Antibody variants against a putative Fis-like DNA-binding protein

The target is a putative Fis-like DNA-binding protein from Gammaproteobacteria.

Target sequence: MRRPTLQQSVEEAVNEYLDIMEDQPVRDLYEMVISQVEPSLLNCVKKHNRDNQSQMAIMLGINRATLRKKLRKYSLL

Starting antibody Fv, with VH and VL each numbered sequentially: VH: QVQLVQSGAEVKKPGASVKVSCKASGYTRTEAIINWVRQAPGQGLEWMGEINPLFPKPYYDEKFQGRVTMTRDTSISTAYMELSRLRSDDTAVYYCARRDFGKGYFEEYWGQGTTVTVSS VL: DIQMTQSPSFLSASVGDRVTITCRASQSIGKLVAWYQQKPEKAPKRLIYKASNLLSGVPSRFSGSGSGTEFTLTISSLQPEDFATYYCQQTKEFPLTFGQGTKLEIK

Co-folded model of the target and the binder:
Amino acid sequence: MRRPTLQQSVEEAVNEYLDIMEDQPVRDLYEMVISQVEPSLLNCVKKHNRDNQSQMAIMLGINRATLRKKLRKYSLL
Amino acid sequence: QVQLVQSGAEVKKPGASVKVSCKASGYTRTEAIINWVRQAPGQGLEWMGEINPLFPKPYYDEKFQGRVTMTRDTSISTAYMELSRLRSDDTAVYYCARRDFGKGYFEEYWGQGTTVTVSS
Amino acid sequence: DIQMTQSPSFLSASVGDRVTITCRASQSIGKLVAWYQQKPEKAPKRLIYKASNLLSGVPSRFSGSGSGTEFTLTISSLQPEDFATYYCQQTKEFPLTFGQGTKLEIK
């Protein structure tokens, strides 16, 4: 079977979750999805740049202050 | 065949804590939604809270906020519920219920229950 | 919190009877109600979700209906194994509150 795209993987995961939860409350779905994705992205970029935060910020397209806030949020500092 | 096995009965004094475990066996899936429900002797069912592996934080009924902690260890397929500052009215059977992810409908499994007696 | 009130609290019936148990929510919950069966000294078992959907393995003599604030569980022809306590549970918002229960006994 061919490898799913990032878009397909997110759609499949979210739809499966919503199907399971169709009979009870769903809350904070945005934060749920972001908190599953952002740490993985940050870890990959961190490893690729050997923890150089300036290079990480350039690669991610965000400023260093924003990067440090996100790293702190997931205890990756 | 899925089975949920809970830790054994506990007798506690007021003010102590209890930690009940709920271990799943019979399949390889480690992620599930876990609900904790208790039942005092001769009484109805009382929902305590839910742990969802996709969220960092459990949801607790407000009456237990500050006294209950729900955690999981996915490496051994085990969920935990810890209740602190026990009172005599915490005497109950504590159940875990597990909902599996997948398919177009859910399957739900219950542990056998753990009797916690708080004697003054 | 949403309160769920069951009626009757106690019901006596004979094998073969048609039985109906009612649950009222303190505010509209759409169809977001579940029904459970519990036998003495056993864990509860969910029978129905979203008012009318039977879980796998639940006999077809069980059915649920309702929407808004009024819900019913019906057993079309009682069997000996159906004598138990039945609970409704609202599943619209946390905390997921149960009704007080209906004890169904043999007449």

All structures and binding outcomes described here are predicted by computation, and none has been measured in a laboratory.

The first mutant changes VH Leu54 to Gln in CDR-H2 and VH Arg99 to Ile in CDR-H3. It ranks lower than the starting design, which serves as the reference until a mutant outranks it. Neither antibody is placed reliably on the target, so contacts cannot explain the difference.

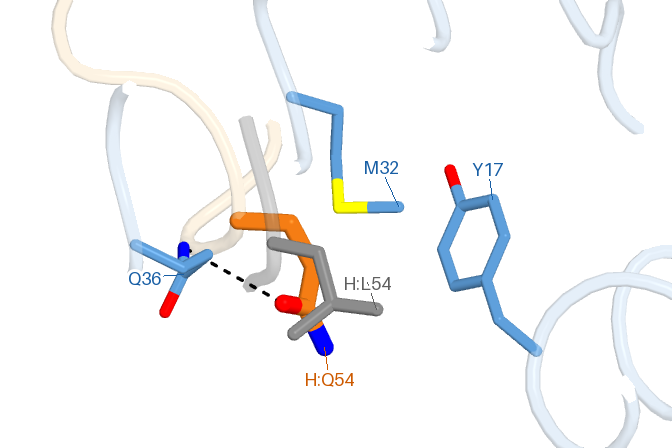
VH Leu54 to Gln near target Tyr17, Met32 and Gln36, with the old side chain gray, the new one orange and the target residues blue. These views use one predicted model apiece and draw its polar contacts as dashes; the discussion ignores those that don't recur across predictions.

Combining VH Gly102 to Tyr in CDR-H3 with VL Thr91 to Glu in CDR-L3 also ranks lower. One loop gains a ring and the other a negative charge, but their position against the target remains uncertain.

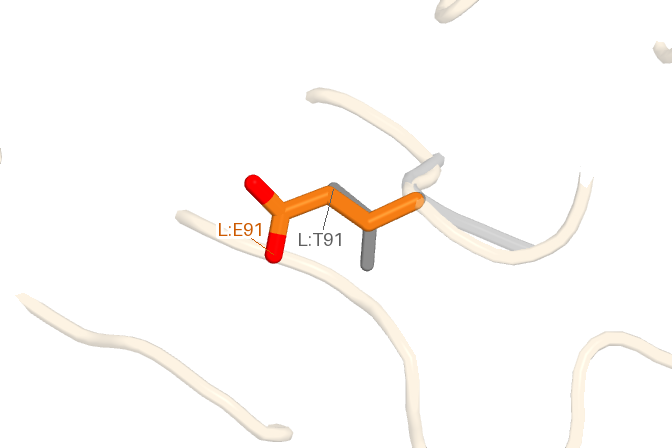
VL Thr91 to Glu, with the old binder superimposed on the new pose and no target residue close enough to draw.

With VH Phe101 to His in CDR-H3 and VL Leu32 to Glu in CDR-L1, the antibody ranks lower. Both replacements make a hydrophobic site more polar, though no dependable structure shows the consequences.

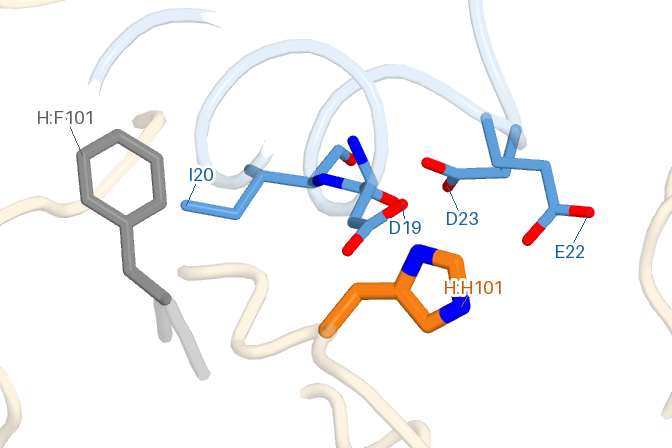
VH Phe101 to His near target Asp19, Ile20, Glu22 and Asp23, with the old binder superimposed on the new pose.

VL Leu32 to Glu alone ranks lower too, so this replacement is unfavorable in its own right. Repulsion from acidic target residues is conceivable, but the binding geometry is unresolved.

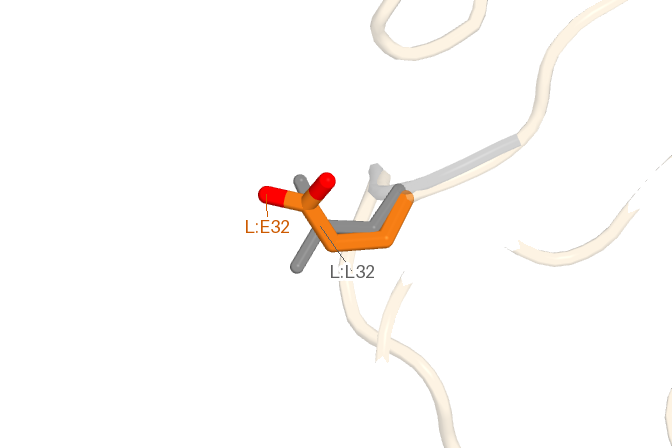
VL Leu32 to Glu, with the old binder superimposed on the new pose and no target residue within drawing range.

A mutant carrying VH Pro53 to Lys and VH Tyr59 to Arg ranks about level with the reference, which is retained. The extra positive charge in CDR-H2 leaves the placement unsettled.

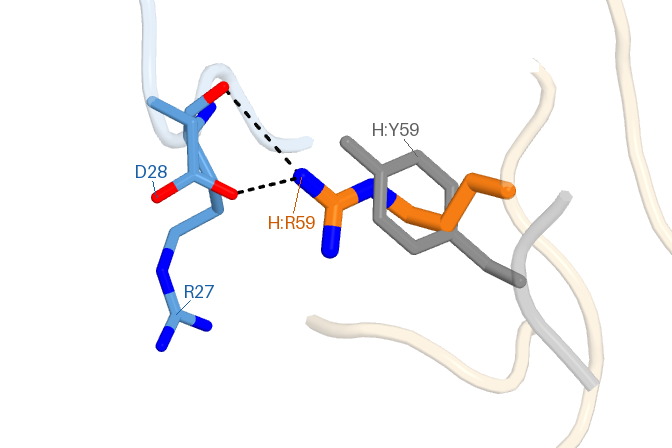
VH Tyr59 to Arg near target Arg27 and Asp28.

The single replacement VH Arg99 to Gln ranks lower. Glutamine is shorter and uncharged, but without a trustworthy model of either complex, the loss cannot be traced to a contact.

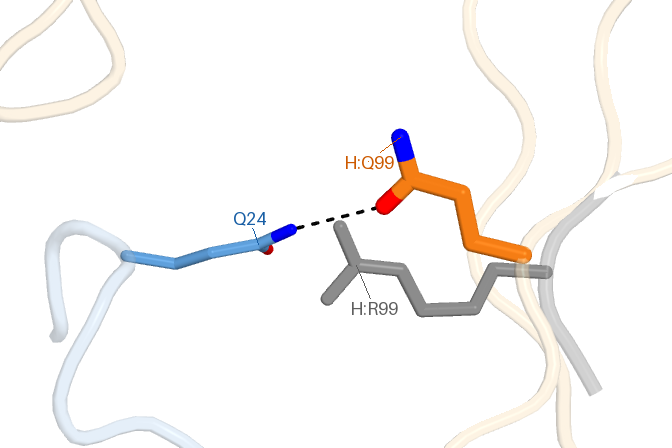
VH Arg99 to Gln near target Gln24, with the old binder superimposed on the new pose.

Together, VH Gly102 to Ile and VL Thr91 to Asn rank higher, and this mutant becomes the reference. The modelled complex is now well defined. VL Asn91 lies against target Gln24 and hydrogen-bonds to it, a role suited to an amide that can both donate and accept. VH Ile102 has no persistent partner on the target, although replacing glycine may stiffen its loop. Either replacement, or both, could account for the gain.

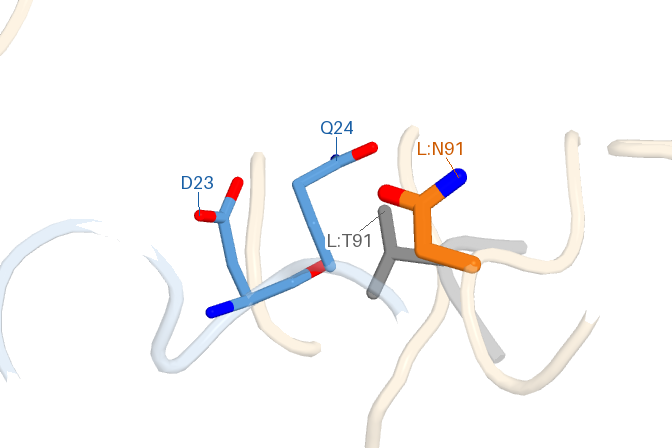
VL Thr91 to Asn near target Asp23 and Gln24.

VH Leu54 to Tyr with VH Lys103 to Asn ranks lower than this reference. VH Leu54 rests against target Tyr17 and Met32 and makes backbone hydrogen bonds to target Ser35 and Gln36, whereas VH Lys103, in CDR-H3, only grazes target Glu16. The larger, more polar tyrosine may fit the leucine's site poorly, but the mutant cannot be positioned with confidence.

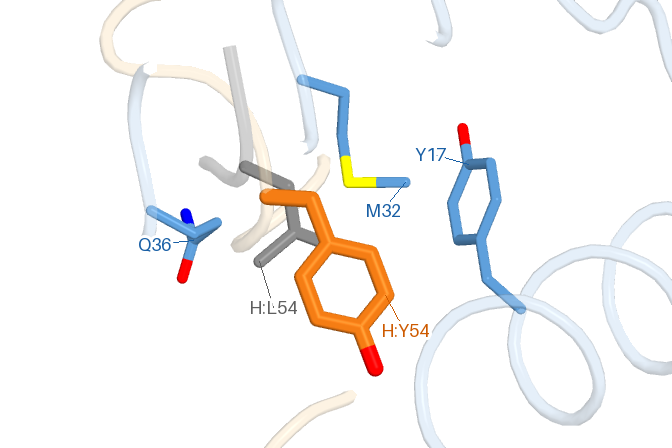
VH Leu54 to Tyr near target Tyr17, Met32 and Gln36.

Pairing VH Arg99 to Ile with the framework replacement VL Tyr49 to Arg lowers the ranking. In the reference, VH Arg99 hydrogen-bonds to the backbone of target Ile20 and forms a salt bridge with target Asp23, against which VL Tyr49 also lies. An isoleucine side chain can supply neither polar interaction. That is a plausible cost, although the mutant's own contacts are uncertain.

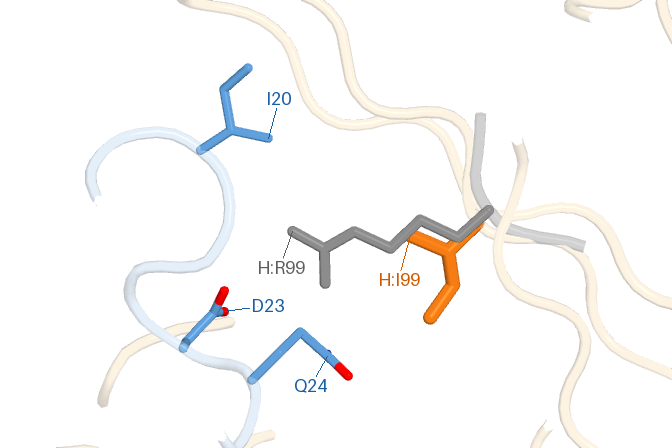
VH Arg99 to Ile near target Ile20, Asp23 and Gln24.

The CDR-L3 mutant with VL Asn91 to Pro and VL Glu93 to Arg ranks far lower. Proline removes the amide at the contact with target Gln24 and constrains the backbone, while the replaced VL Glu93 merely brushes target Pro25. A distorted loop or the charge reversal could be responsible, and no reliable complex distinguishes them.

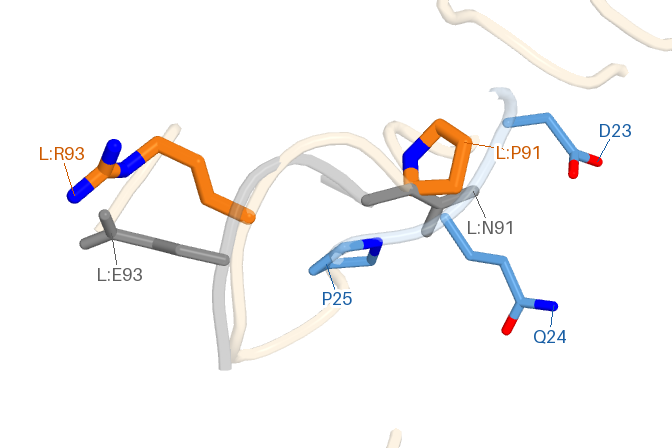
VL Asn91 to Pro and VL Glu93 to Arg near target Asp23, Gln24 and Pro25.

Changing VL Lys50 to Phe in CDR-L2 and VL Phe94 to Met in CDR-L3 gives a mutant that ranks far lower. VL Lys50 lies along target Glu22 and Asp23, forming a salt bridge with the former, and VL Phe94 meets target Pro25 and Arg27. The mutant's geometry is unclear, but it gives up both a complementary charge and a flat ring suited to lying against proline.

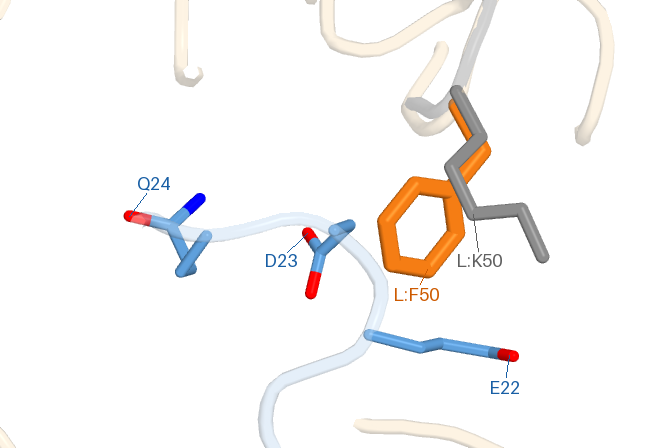
VL Lys50 to Phe near target Glu22, Asp23 and Gln24, with the mutant superimposed on the reference pose.

VL Lys50 to Asn with VL Asn91 to Tyr likewise ranks far lower. The charge that pairs with target Glu22 is again removed, and a bulky ring replaces the small amide beside target Gln24. No clear binding mode emerges. Both mutants at VL position 50 suggest that the salt bridge matters, though neither isolates it.

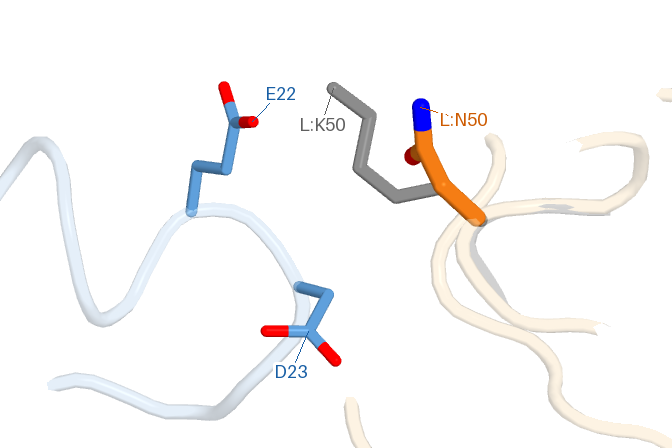
VL Lys50 to Asn near target Glu22 and Asp23, with the mutant superimposed on the reference pose.

VH Phe101 to Leu ranks higher and is carried into the reference. Both side chains make a hydrophobic contact with target Ile20. With leucine, however, VH Lys103 also reaches target Asp19, and VH Phe106 settles against target Glu22 and Asp23. The smaller side chain probably lets the rest of CDR-H3 sit closer to the target.

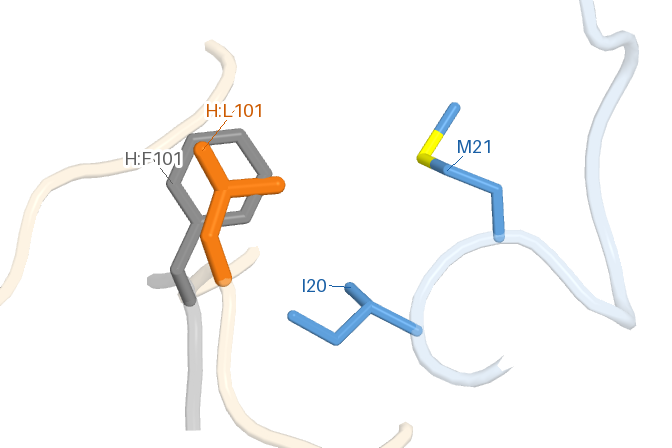
VH Phe101 to Leu near target Ile20 and Met21.

When VH Phe55 to Trp in CDR-H2 accompanies VH Phe106 to Asn in CDR-H3, the mutant ranks lower. The tryptophan keeps the contact with target Met32 but trades target Arg27 and Asp28 for Glu31, and neighboring VH Pro56 leaves target Ser35. VH Asn106 fails to hold the contacts with target Glu22 and Asp23. Extra bulk in one loop and lost packing in the other may both contribute.

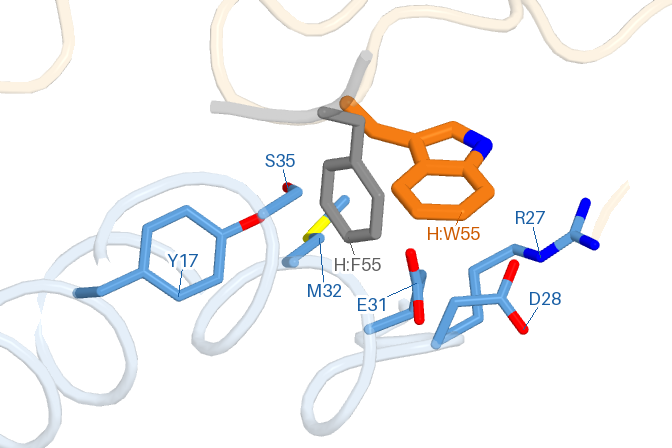
VH Phe55 to Trp near target Tyr17, Arg27, Asp28, Glu31, Met32 and Ser35.

A mutant combining VH Arg99 to Thr and VL Phe94 to Asn ranks far lower. Threonine is probably too short to span target Ile20 and Asp23 as arginine does, and asparagine offers little nonpolar surface to target Pro25 and Arg27. These inferences rest on the reference alone, since the mutant's placement is unreliable.

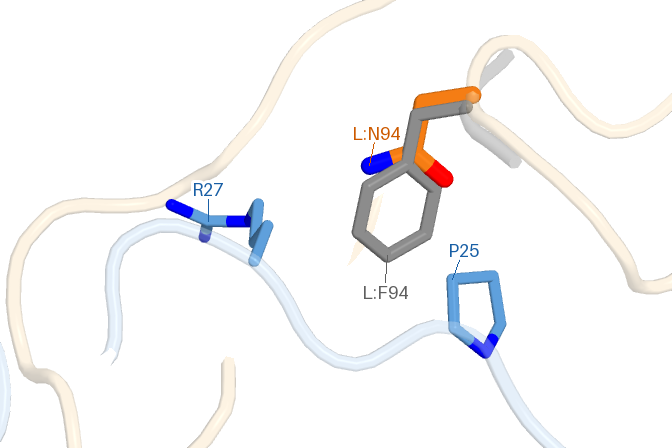
VL Phe94 to Asn near target Pro25 and Arg27, with the mutant superimposed on the reference pose.

With VH Tyr59 to Val and VL Leu96 to Asn in CDR-L3, the antibody again ranks far lower. The short valine loses the tyrosine's contact with target Arg27. VL Asn96 only skims that arginine and gives up the leucine's contact with target Pro25, which VL Phe94 also loses. VL Leu32 now meets target Gln24 and Pro25, and VL Lys92 gains a backbone hydrogen bond to target Arg27, but this rearrangement apparently cannot make up for the original packing.

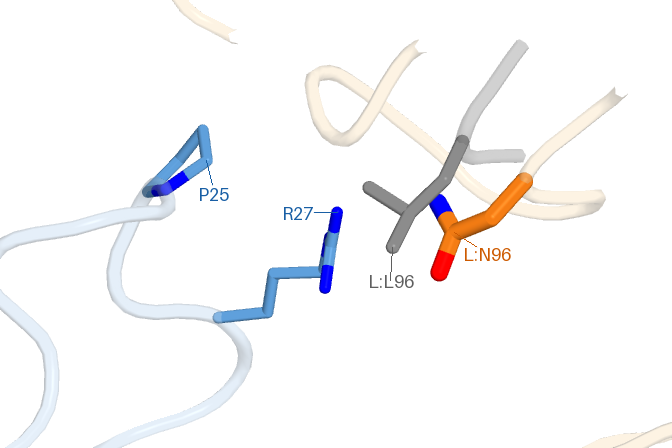
VL Leu96 to Asn near target Pro25 and Arg27.

VH Phe55 to Ile with VH Arg99 to Tyr ranks higher, and both enter the reference. VH Ile55 preserves the contacts with target Arg27, Asp28 and Met32 using less bulk. VH Tyr99 keeps the hydrogen bond to the backbone of target Ile20, exchanges the salt bridge with target Asp23 for a hydrogen bond, and adds packing against target Asp23 and Gln24. Reach and hydrogen bonding may therefore matter more here than charge, consistent with the lower ranks of mutants carrying the shorter Gln, Ile or Thr. Elsewhere, VH Glu50 gains packing and a salt bridge with target Arg27, VH Pro56 meets target Glu31, and VH Leu54 loses its backbone hydrogen bond to target Gln36. The gain belongs to the pair, as neither replacement is tested alone.

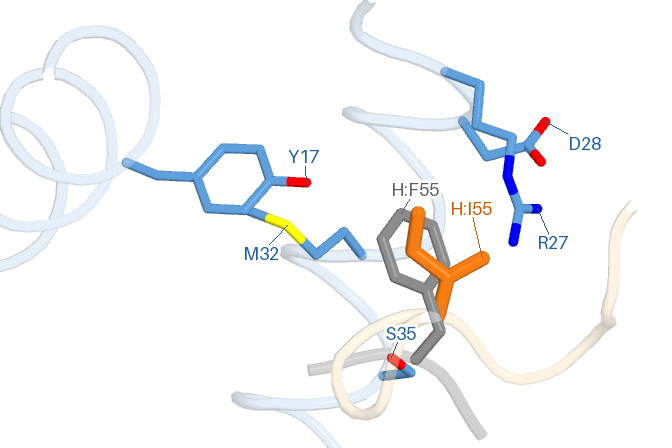
VH Phe55 to Ile near target Tyr17, Arg27, Asp28, Met32 and Ser35.

VH Lys103 to Leu leaves the ranking essentially unchanged and is not carried forward. Leucine still touches target Asp19, but loses the lysine's salt bridge to it while gaining contact with target Ile20. The two effects may roughly cancel.

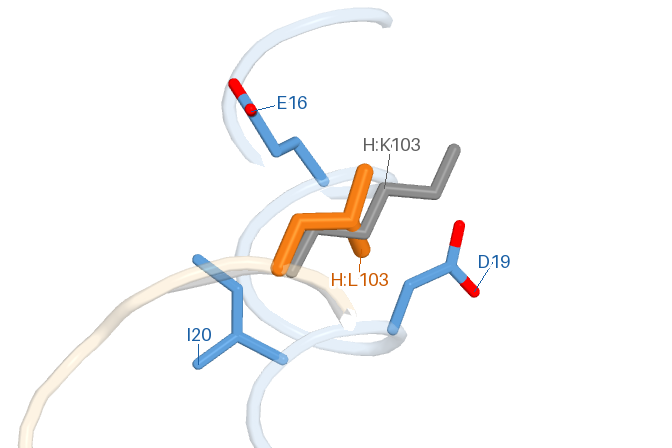
VH Lys103 to Leu near target Glu16, Asp19 and Ile20.

The best design overall carries VH Phe55 to Ile, VH Arg99 to Tyr, VH Phe101 to Leu, VH Gly102 to Ile and VL Thr91 to Asn. It ranks far higher than the start, and its interface is predicted with confidence.

Its sequence is: VH: QVQLVQSGAEVKKPGASVKVSCKASGYTRTEAIINWVRQAPGQGLEWMGEINPLIPKPYYDEKFQGRVTMTRDTSISTAYMELSRLRSDDTAVYYCARYDLIKGYFEEYWGQGTTVTVSS VL: DIQMTQSPSFLSASVGDRVTITCRASQSIGKLVAWYQQKPEKAPKRLIYKASNLLSGVPSRFSGSGSGTEFTLTISSLQPEDFATYYCQQNKEFPLTFGQGTKLEIK

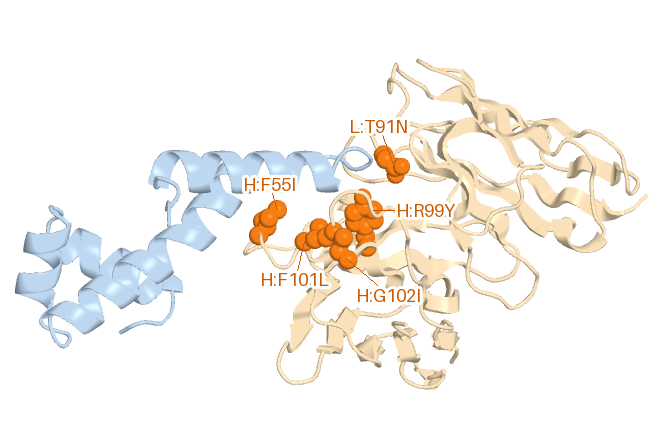
The whole final complex, with the target pale blue, the binder pale orange and the side chains that differ from the start as orange spheres.

The predictions favor a binder that covers the target's nonpolar helical residues with moderately sized aliphatic side chains: VH Leu101 on target Ile20, VH Ile33 on target Met21, VH Leu54 on target Tyr17 and Met32, and VH Ile55 also on that methionine. On the target loop, they favor aromatic or hydrophobic packing around Pro25 and Arg27, supplied by VL Phe94, VL Leu96 and VH Tyr59, with VH Glu50 balancing the arginine's charge.

Around target Glu22 and Asp23, the favored arrangement combines positive charges, VL Lys50 and VL Arg46 respectively, with the rings of VH Phe106 and VL Tyr49. VH position 99 appears to need a long, hydrogen-bonding side chain such as tyrosine, whereas VH position 103 accepts lysine or leucine. VH Ile102 and VL Asn91 are favored as a pair, although neither is among the final design's direct contacts. With the caution that most replacements come in pairs, the predictions argue against glutamate at VL position 32, short side chains at VH position 99, larger rings at VH positions 54 and 55, removal of the charge on VL Lys50, and small polar residues in place of VH Phe106, VL Phe94 or VL Leu96.